Substitutions in a nanobody designed against a Streptomyces recombinase

The target is a recombinase family protein from Streptomyces, possibly just one domain of it: MTEQVHGYMRAYPGTPDDEIEADQERMRAWAVGRGWELVEVHEETAEGSLAALDELVEALGRTGARSVLVPSFQHLGTNLVLQAHLVDHLLWTRGAEVHSVGAPR

The starting nanobody, numbered sequentially along its chain: QVQLVESGGGSAQPGGSLRLSCAVSGSTGIIYPAGWFRQAPGKQRELVARILRADGITNYADSVKGRFTISRDNGWNTVYLQSNSLKPEDSAVYYCNVLEINPARDAVFMYWGQGTQVTVSS

In silico complex, binder last:
Amino acid sequence: MTEQVHGYMRAYPGTPDDEIEADQERMRAWAVGRGWELVEVHEETAEGSLAALDELVEALGRTGARSVLVPSFQHLGTNLVLQAHLVDHLLWTRGAEVHSVGAPR
Amino acid sequence: QVQLVESGGGSAQPGGSLRLSCAVSGSTGIIYPAGWFRQAPGKQRELVARILRADGITNYADSVKGRFTISRDNGWNTVYLQSNSLKPEDSAVYYCNVLEINPARDAVFMYWGQGTQVTVSS
């Protein structure tokens, strides 16, 4: 049985389409390499919005998925404490481990 | 680079006690929180206990409250789980988990130990 996982990324206005597509493909390839099915990618399309993050949290509750993929933790926020807080929050409140599929900067 | 080594697992009788240790080495950043999870056969990994770096605030699963105590040394080199009044349903592999905030690498990292078995006789 294939484990289902979700993705989360920023796709703000002005981001080149090929950059967005590369991030999506990186998450898909990472999931395939583990035998996981990437069922949905939640994209933030407006700076300052948390709408896609809210959708992700609801989807995790609905599906019971235990993993979230991000292109890098920078997509969760601009500082390390916020990134750590959100990663920790998802693990403890939804049982979902966040995986950064890109190399650390 | 960070390594977590759990120890202190083993067999116990109902009502007994075990003290689990998680030795943390190789960190060049700040350990943000630390915690213990457990996984019994056929079940999902579940939270047992969590201790935050600041103020030592702790959280426990309802199933272990009043019986288990998480603690750490001052340097966060070792995280402990004192497990008292053990029950057969506490039998599981226990995993240590930490987050590291590493400003020099501009990254956050999550680490899991390889686990230590706790078996409580029925």

All structures and binding effects here were computed rather than measured, so they may be mistaken.

The first mutant changed Pro103 to Tyr and Val108 to Thr in the nanobody's CDR3. Pro103 had grazed the target's Leu80, while Val108 lay against Phe73, Leu80 and Ala84. Computed binding went down, and the starting design remained the running best. Tyr103 reached Leu80, but Thr108 lost it, and the binder's Met110 came away from Leu91. A hydroxyl may suit this nonpolar patch poorly, though either substitution could be responsible.

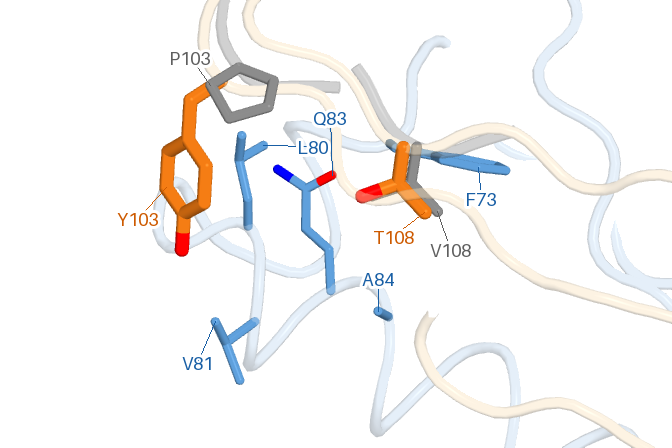
Val108 to Thr and Pro103 to Tyr near the target's Phe73, Leu80 and Ala84, with old side chains gray, new ones orange and target residues blue. Here and below, any dashes link polar atoms that lie close in one sampled model; the text follows the consensus of the predictions, so the two can differ.

Next came Arg50 to Ser in CDR2, with Leu99 to Glu and Val108 to Trp in CDR3. Arg50 had formed a salt bridge with the target's Asp88 and rested on Trp92, Leu99 had touched Val87 and Asp88, and Val108 had covered the Phe73 patch. The mutant ranked far lower and could not be placed reliably on the target. Removing a salt bridge, putting an acid beside Asp88 and crowding the patch are all plausible causes.

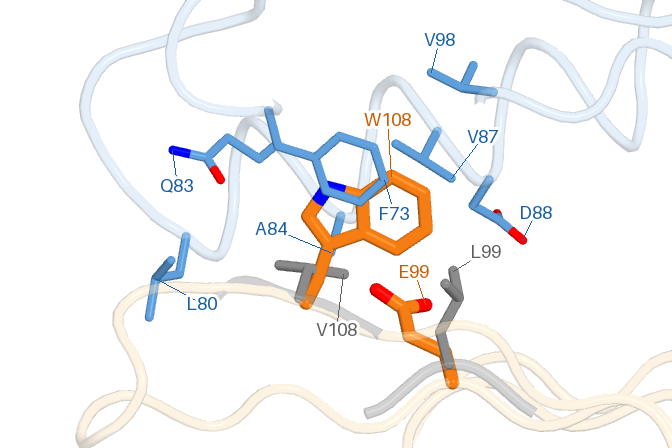
Val108 to Trp and Leu99 to Glu, laid onto the earlier design's pose near the target's Phe73, Leu80, Val87 and Asp88.

Pro33 to Thr in CDR1 was combined with Ala54 to Ser in CDR2 and Met110 to Asn in CDR3. Pro33 had sat against the target's Asp88, Met110 against Leu91 and Glu97, and Ala54 had no lasting contact. Predicted binding was stronger, making this the running best. Thr33 hydrogen-bonded to Asp88, which the binder's Tyr32 now also touched. Asn110 gave up Leu91 but hydrogen-bonded to Glu97, and Ser54 stayed clear. Offering donors to these carboxylates may have helped, but no single substitution can be credited.

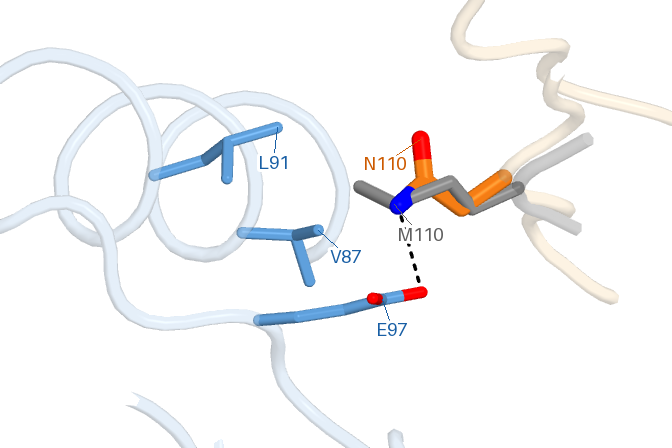
Met110 to Asn beside the target's Val87, Leu91 and Glu97.

The following mutant changed Asp106 to Tyr and Asn110 to Asp in CDR3. Asp106 had only brushed the target's Gln74 and Leu80, and Asn110 had its hydrogen bond to Glu97. Computed binding fell sharply, and no dependable model of the complex emerged. Asp110 would replace a donor with a negative charge beside Glu97, a likely repulsion, although Tyr106 may have contributed.

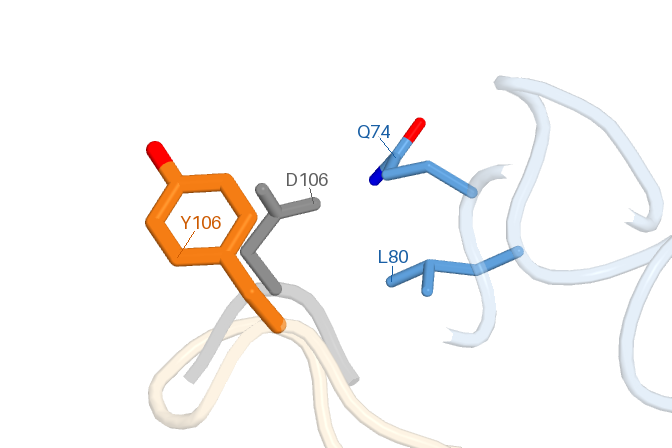
Asp106 to Tyr near the target's Gln74 and Leu80.

Tyr32 to Gln, Asn59 to His and Val108 to Pro altered all three CDRs. Tyr32 had contacted the target's Ala84, His85 and Asp88, Asn59 had touched Trp92, and Val108 still met Phe73, Leu80 and Ala84. The ranking hardly moved, so the running best stood. Gln32 lost steady contact, His59 kept Trp92, and Pro108 traded Leu80 for Gln83. The binder's Ala107 reached Phe73, while its Leu99 left Val87. Gains and losses may have cancelled, with compact, nonpolar proline a passable substitute for valine.

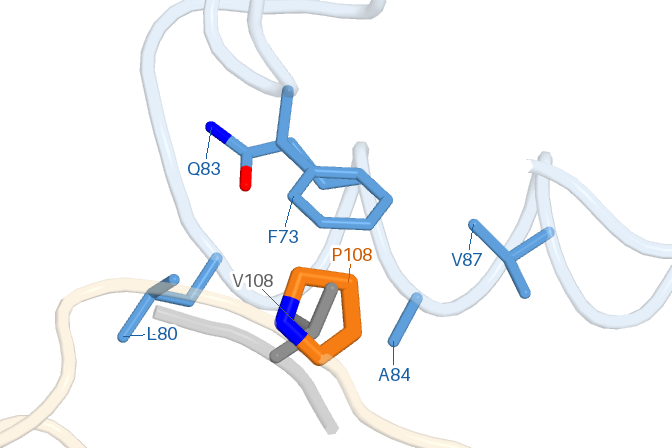
Val108 to Pro among the target's Phe73, Leu80, Gln83 and Ala84.

Asn110 to Leu was then tested alone, replacing the CDR3 residue that hydrogen-bonded to the target's Glu97. This was expected to enhance affinity and was carried forward. Leu110 lay against both Leu91 and Glu97, as the original methionine had. Covering Leu91 with an aliphatic side chain was apparently worth more than the hydrogen bond.

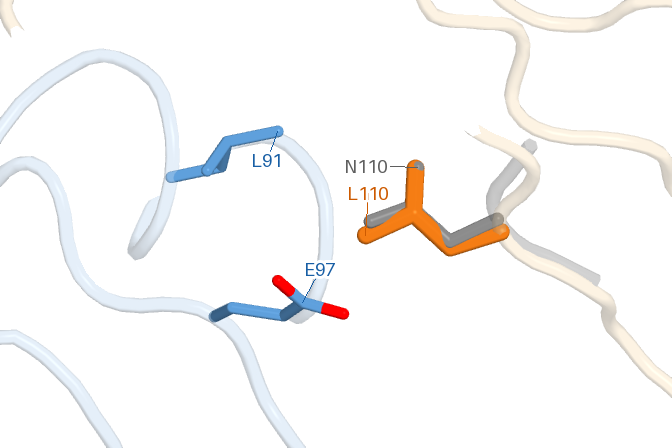
Asn110 to Leu beside the target's Leu91 and Glu97.

Another single substitution was Arg105 to Leu in CDR3, where the arginine had skimmed a target residue that happens also to be Arg105. Predicted binding was essentially unchanged, and the leucine was not kept. It made no persistent contact, though the framework's Gln44 gained a hydrogen bond to the target's Arg66. This position seemed to contribute little directly.

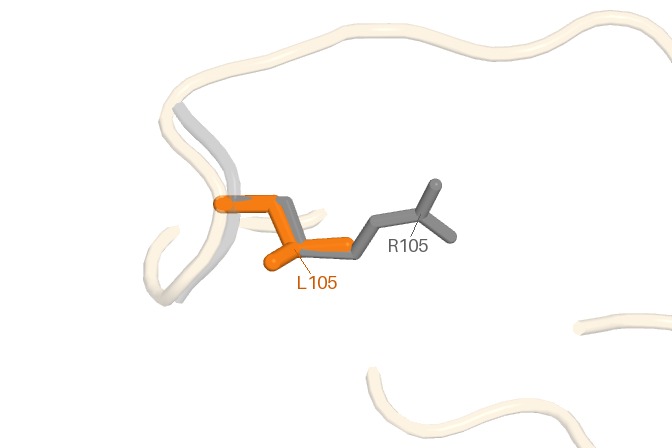
Arg105 to Leu, with no target residue close enough to be drawn.

Asn102 to Thr and Phe109 to Asp came together in CDR3. Asn102 had been in marginal contact with the target's Leu80, and Phe109 had leaned on its Pro104. Predicted binding was much weaker, with the nanobody's placement left uncertain. A charge in place of the aromatic ring might have disturbed the loop, but the two effects could not be separated.

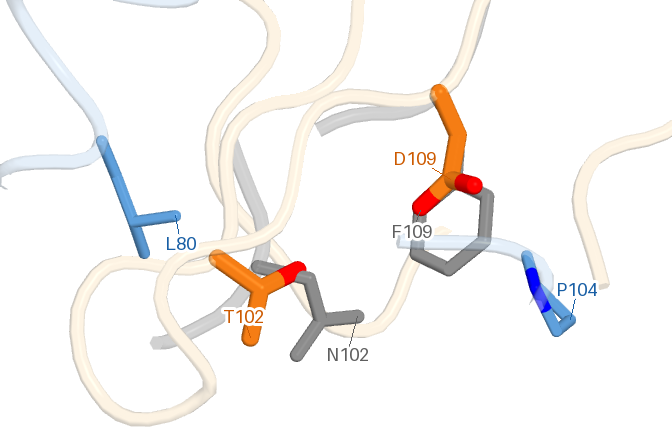
Phe109 to Asp and Asn102 to Thr, laid onto the earlier design's pose near the target's Leu80 and Pro104.

The next pair in CDR3 was Asn97 to Tyr and Arg105 to Asp. The old residues had lightly touched the target's Leu91 and Arg105, respectively. This mutant ranked lower. Tyr97 and the framework's Leu47 both met Leu91, and Asp105 formed a salt bridge with the target's Arg105. These added contacts do not explain the decline, although a large ring at the base of CDR3 might have been awkward to accommodate.

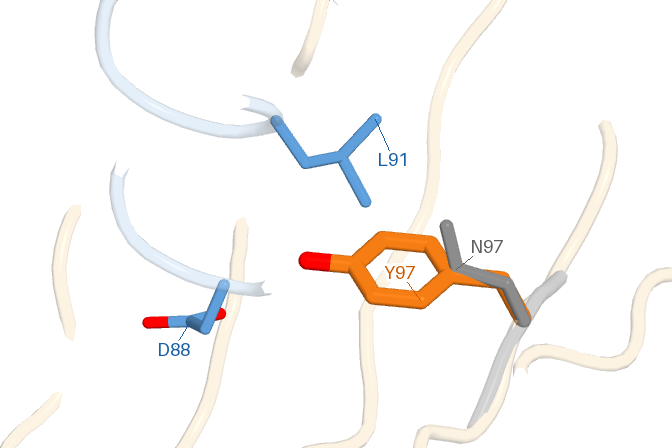
Asn97 to Tyr near the target's Asp88 and Leu91.

Tyr32 to Phe, Ile101 to Val and Val108 to Ala each trimmed a binder side chain. Tyr32 had touched the target's Ala84, His85 and Asp88, Ile101 had covered Leu80, Val81 and Ala84, and Val108 had met Phe73, Leu80 and Ala84. Computed binding dropped steeply. Phe32 lost Asp88, Val101 retained only Leu80, and Ala108 only Ala84. A new backbone hydrogen bond from the binder's Asp106 to Gln74 did not compensate. The shorter side chains probably left the nonpolar surface poorly covered.

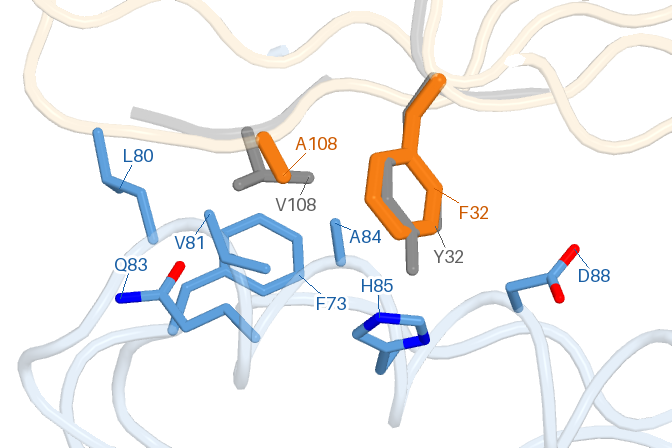
Val108 to Ala and Tyr32 to Phe near the target's Phe73, Leu80, Ala84, His85 and Asp88.

Ser54 to Ala restored the original CDR2 residue, alongside Phe109 to Val in CDR3. Ser54 had no regular partner on the target, while Phe109 rested on Pro104. The mutant ranked higher and became the running best. Neither new residue held a steady contact, so the interface offers no clear explanation. The Pro104 contact was evidently dispensable, and valine may have suited the loop's shape.

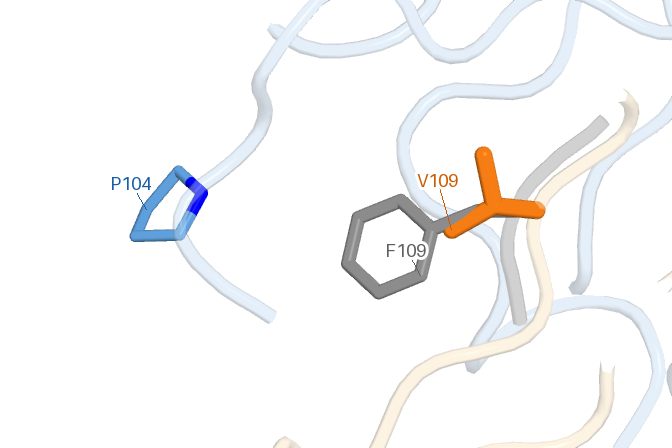
Phe109 to Val near the target's Pro104.

Thr28 to Asp in CDR1, Ile57 to Ser in CDR2 and Asn102 to Asp in CDR3 followed. Of the old residues, only Asn102 had reached the target, glancing off Leu80. Computed binding stayed level, and the substitutions were set aside. Asp102 remained just within reach of Leu80 and the others stayed away, suggesting that these peripheral positions tolerate polar or charged residues.

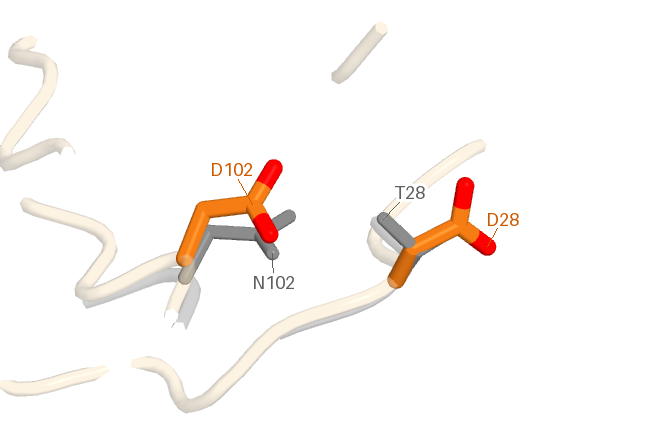
Asn102 to Asp and Thr28 to Asp, with no target residue near enough to be drawn.

Leu110 to Asp changed only the CDR3 residue lying against the target's Leu91 and Glu97. It was expected to reduce affinity greatly. Asp110 kept just a faint contact with Leu91 and none with Glu97. Lost nonpolar packing and repulsion between the acids were the likely causes, supporting the suspicion about the earlier Asp110 mutant.

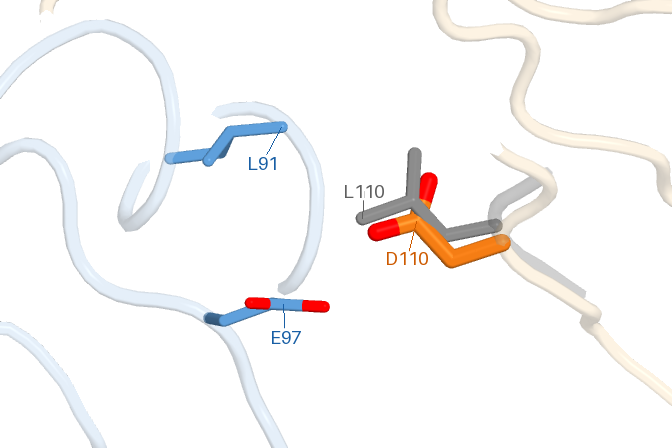
Leu110 to Asp beside the target's Leu91 and Glu97.

Thr33 to Ser in CDR1 was paired with Leu99 to Ile in CDR3. Thr33 had both touched and hydrogen-bonded to the target's Asp88, and Leu99 had spanned Ala84, Val87 and Asp88. Computed binding went up, and both substitutions joined the running best. Ser33 kept the hydrogen bond without the packing, and Ile99 met the same residues as leucine. A subtly better fit against the helix is possible, but the contacts do not show which change mattered.

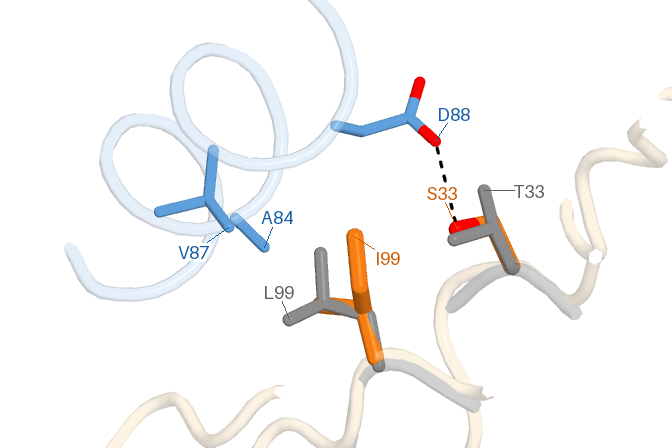
Leu99 to Ile and Thr33 to Ser against the target's Ala84, Val87 and Asp88.

Then Ser33 to Arg replaced the CDR1 hydroxyl bonded to the target's Asp88, and Asn97 to Asp replaced the CDR3 amide at the edge of Leu91. Predicted binding was weaker. Arg33 made a salt bridge with Asp88, but the binder's Tyr32 lost its contact there, and Asp97 still only grazed Leu91. Arginine may have crowded the site, or the acid may have been unwelcome near a nonpolar residue.

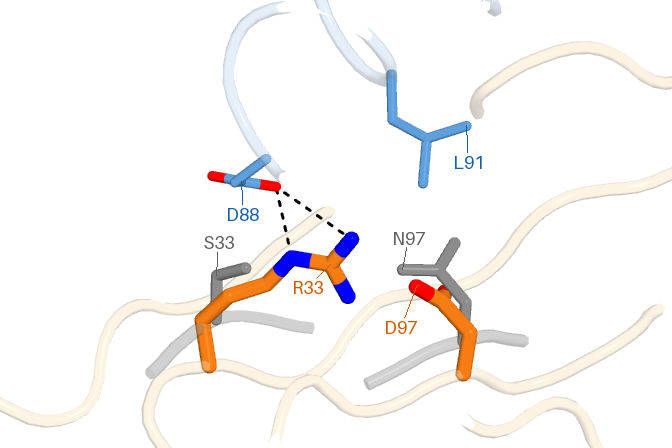
Ser33 to Arg and Asn97 to Asp near the target's Asp88 and Leu91.

Ile99 to Arg was tried alone, at the CDR3 position facing the target's Ala84, Val87 and Asp88. It ranked far below the running best. Arg99 kept those contacts and formed a salt bridge with Asp88, and the binder's Asp106 hydrogen-bonded to Gln74. However, Arg50 lost its own bridge to Asp88, and the framework's Trp112 lost both Leu91 and its hydrogen bond to Glu97. The long, charged side chain seemed to compete with Arg50 and unsettle the surrounding interface.

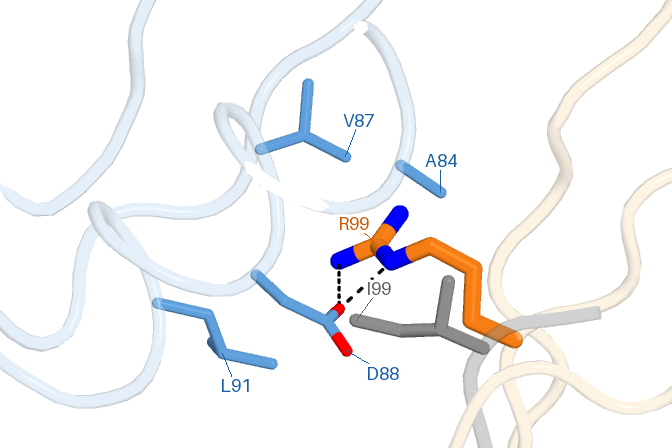
Ile99 to Arg among the target's Ala84, Val87, Asp88 and Leu91.

Asn59 to Phe in CDR2 and Leu110 to His in CDR3 introduced rings where the old residues had touched the target's Trp92, and its Leu91 and Glu97, respectively. A large loss of affinity was predicted. Both kept their partners, His110 added Val87, and the binder's Tyr32 hydrogen-bonded to His85, but the framework's Arg45 lost a salt bridge with Glu97. A rigid, polar ring may have fitted poorly at 110, though Phe59 could share the blame.

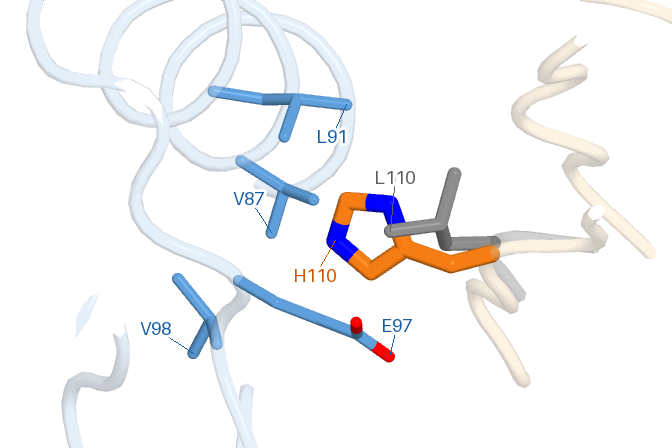
Leu110 to His near the target's Val87, Leu91 and Glu97.

Ile99 to Pro again replaced the binder's contact with Ala84, Val87 and Asp88 on the target. Computed binding went down markedly. Pro99 touched only Asp88, and a new hydrogen bond from the binder's Tyr32 to His85 did not offset this. Proline probably left Ala84 and Val87 uncovered and may also have distorted the CDR3 backbone.

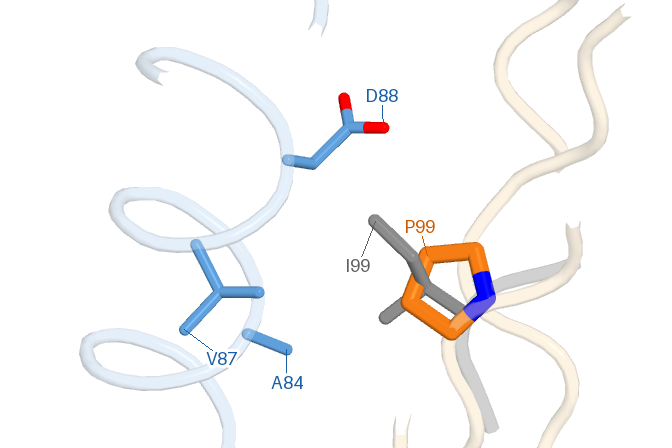
Ile99 to Pro beside the target's Ala84, Val87 and Asp88.

Asn97 to His altered the CDR3 residue that just reached the target's Leu91. The mutant ranked lower. His97 settled against Leu91 and the binder's Arg50 added packing against Asp88, but Leu110 shifted from Leu91 to Val87. The ring may have displaced a better partner for Leu91. Like tyrosine and aspartate, it apparently suited this position less well than asparagine.

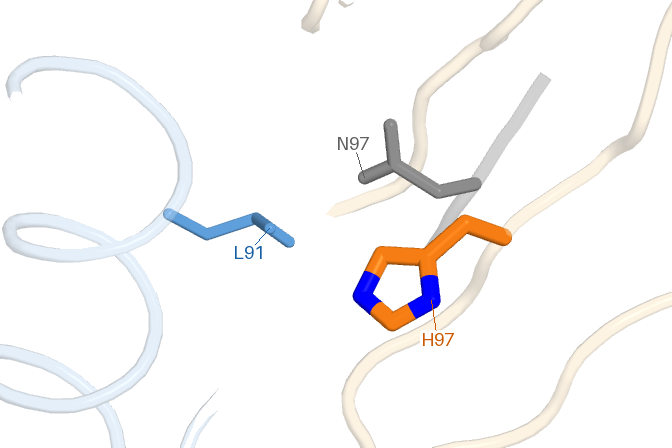
Asn97 to His beside the target's Leu91.

The best design overall was the one reached with Ser33 and Ile99. Relative to the start it carried Pro33 to Ser, Leu99 to Ile, Phe109 to Val and Met110 to Leu, and it ranked far higher, with a confidently modelled interface.

Its sequence: QVQLVESGGGSAQPGGSLRLSCAVSGSTGIIYSAGWFRQAPGKQRELVARILRADGITNYADSVKGRFTISRDNGWNTVYLQSNSLKPEDSAVYYCNVIEINPARDAVVLYWGQGTQVTVSS

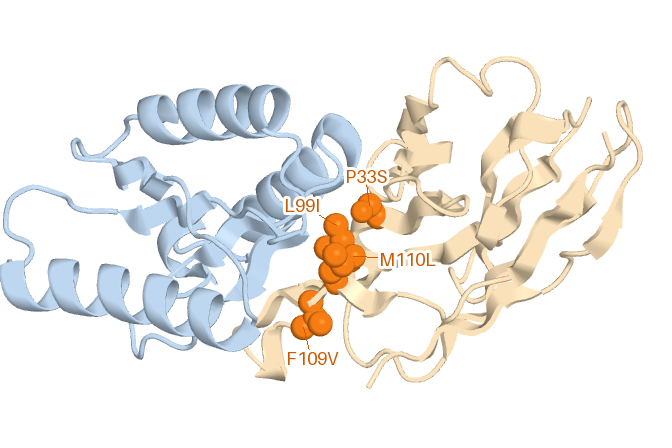
The whole final complex, with the target pale blue, the binder pale orange and side chains that differ from the start as orange spheres.

The predictions favored a binder that covers the target's helical surface, from Phe73 to Trp92, with medium-sized aliphatic side chains. These were Ile99 against Ala84 and Val87, Ile101 against Leu80, Val81 and Ala84, Val108 against Phe73 and Leu80, and Leu110 against Leu91. The target's acids were best served by existing partners and a small donor: Arg50 and Ser33 for Asp88, and the framework's Arg45 and Trp112 for Glu97. The framework's Phe37 and Leu47 added cover over Leu91 and Trp92.

The clearest things to avoid, by these predictions, were aspartate at binder position 110, arginine or proline at 99, and histidine at 97, where asparagine was preferred. Combined mutants also argued against shrinking 101 and 108 together, while 28, 57 and 105 looked more forgiving. Mutants that gained a salt bridge at 33, 99 or 105 all ranked lower, so the predictions favored a close fit that preserved neighbouring contacts over additional charge pairs.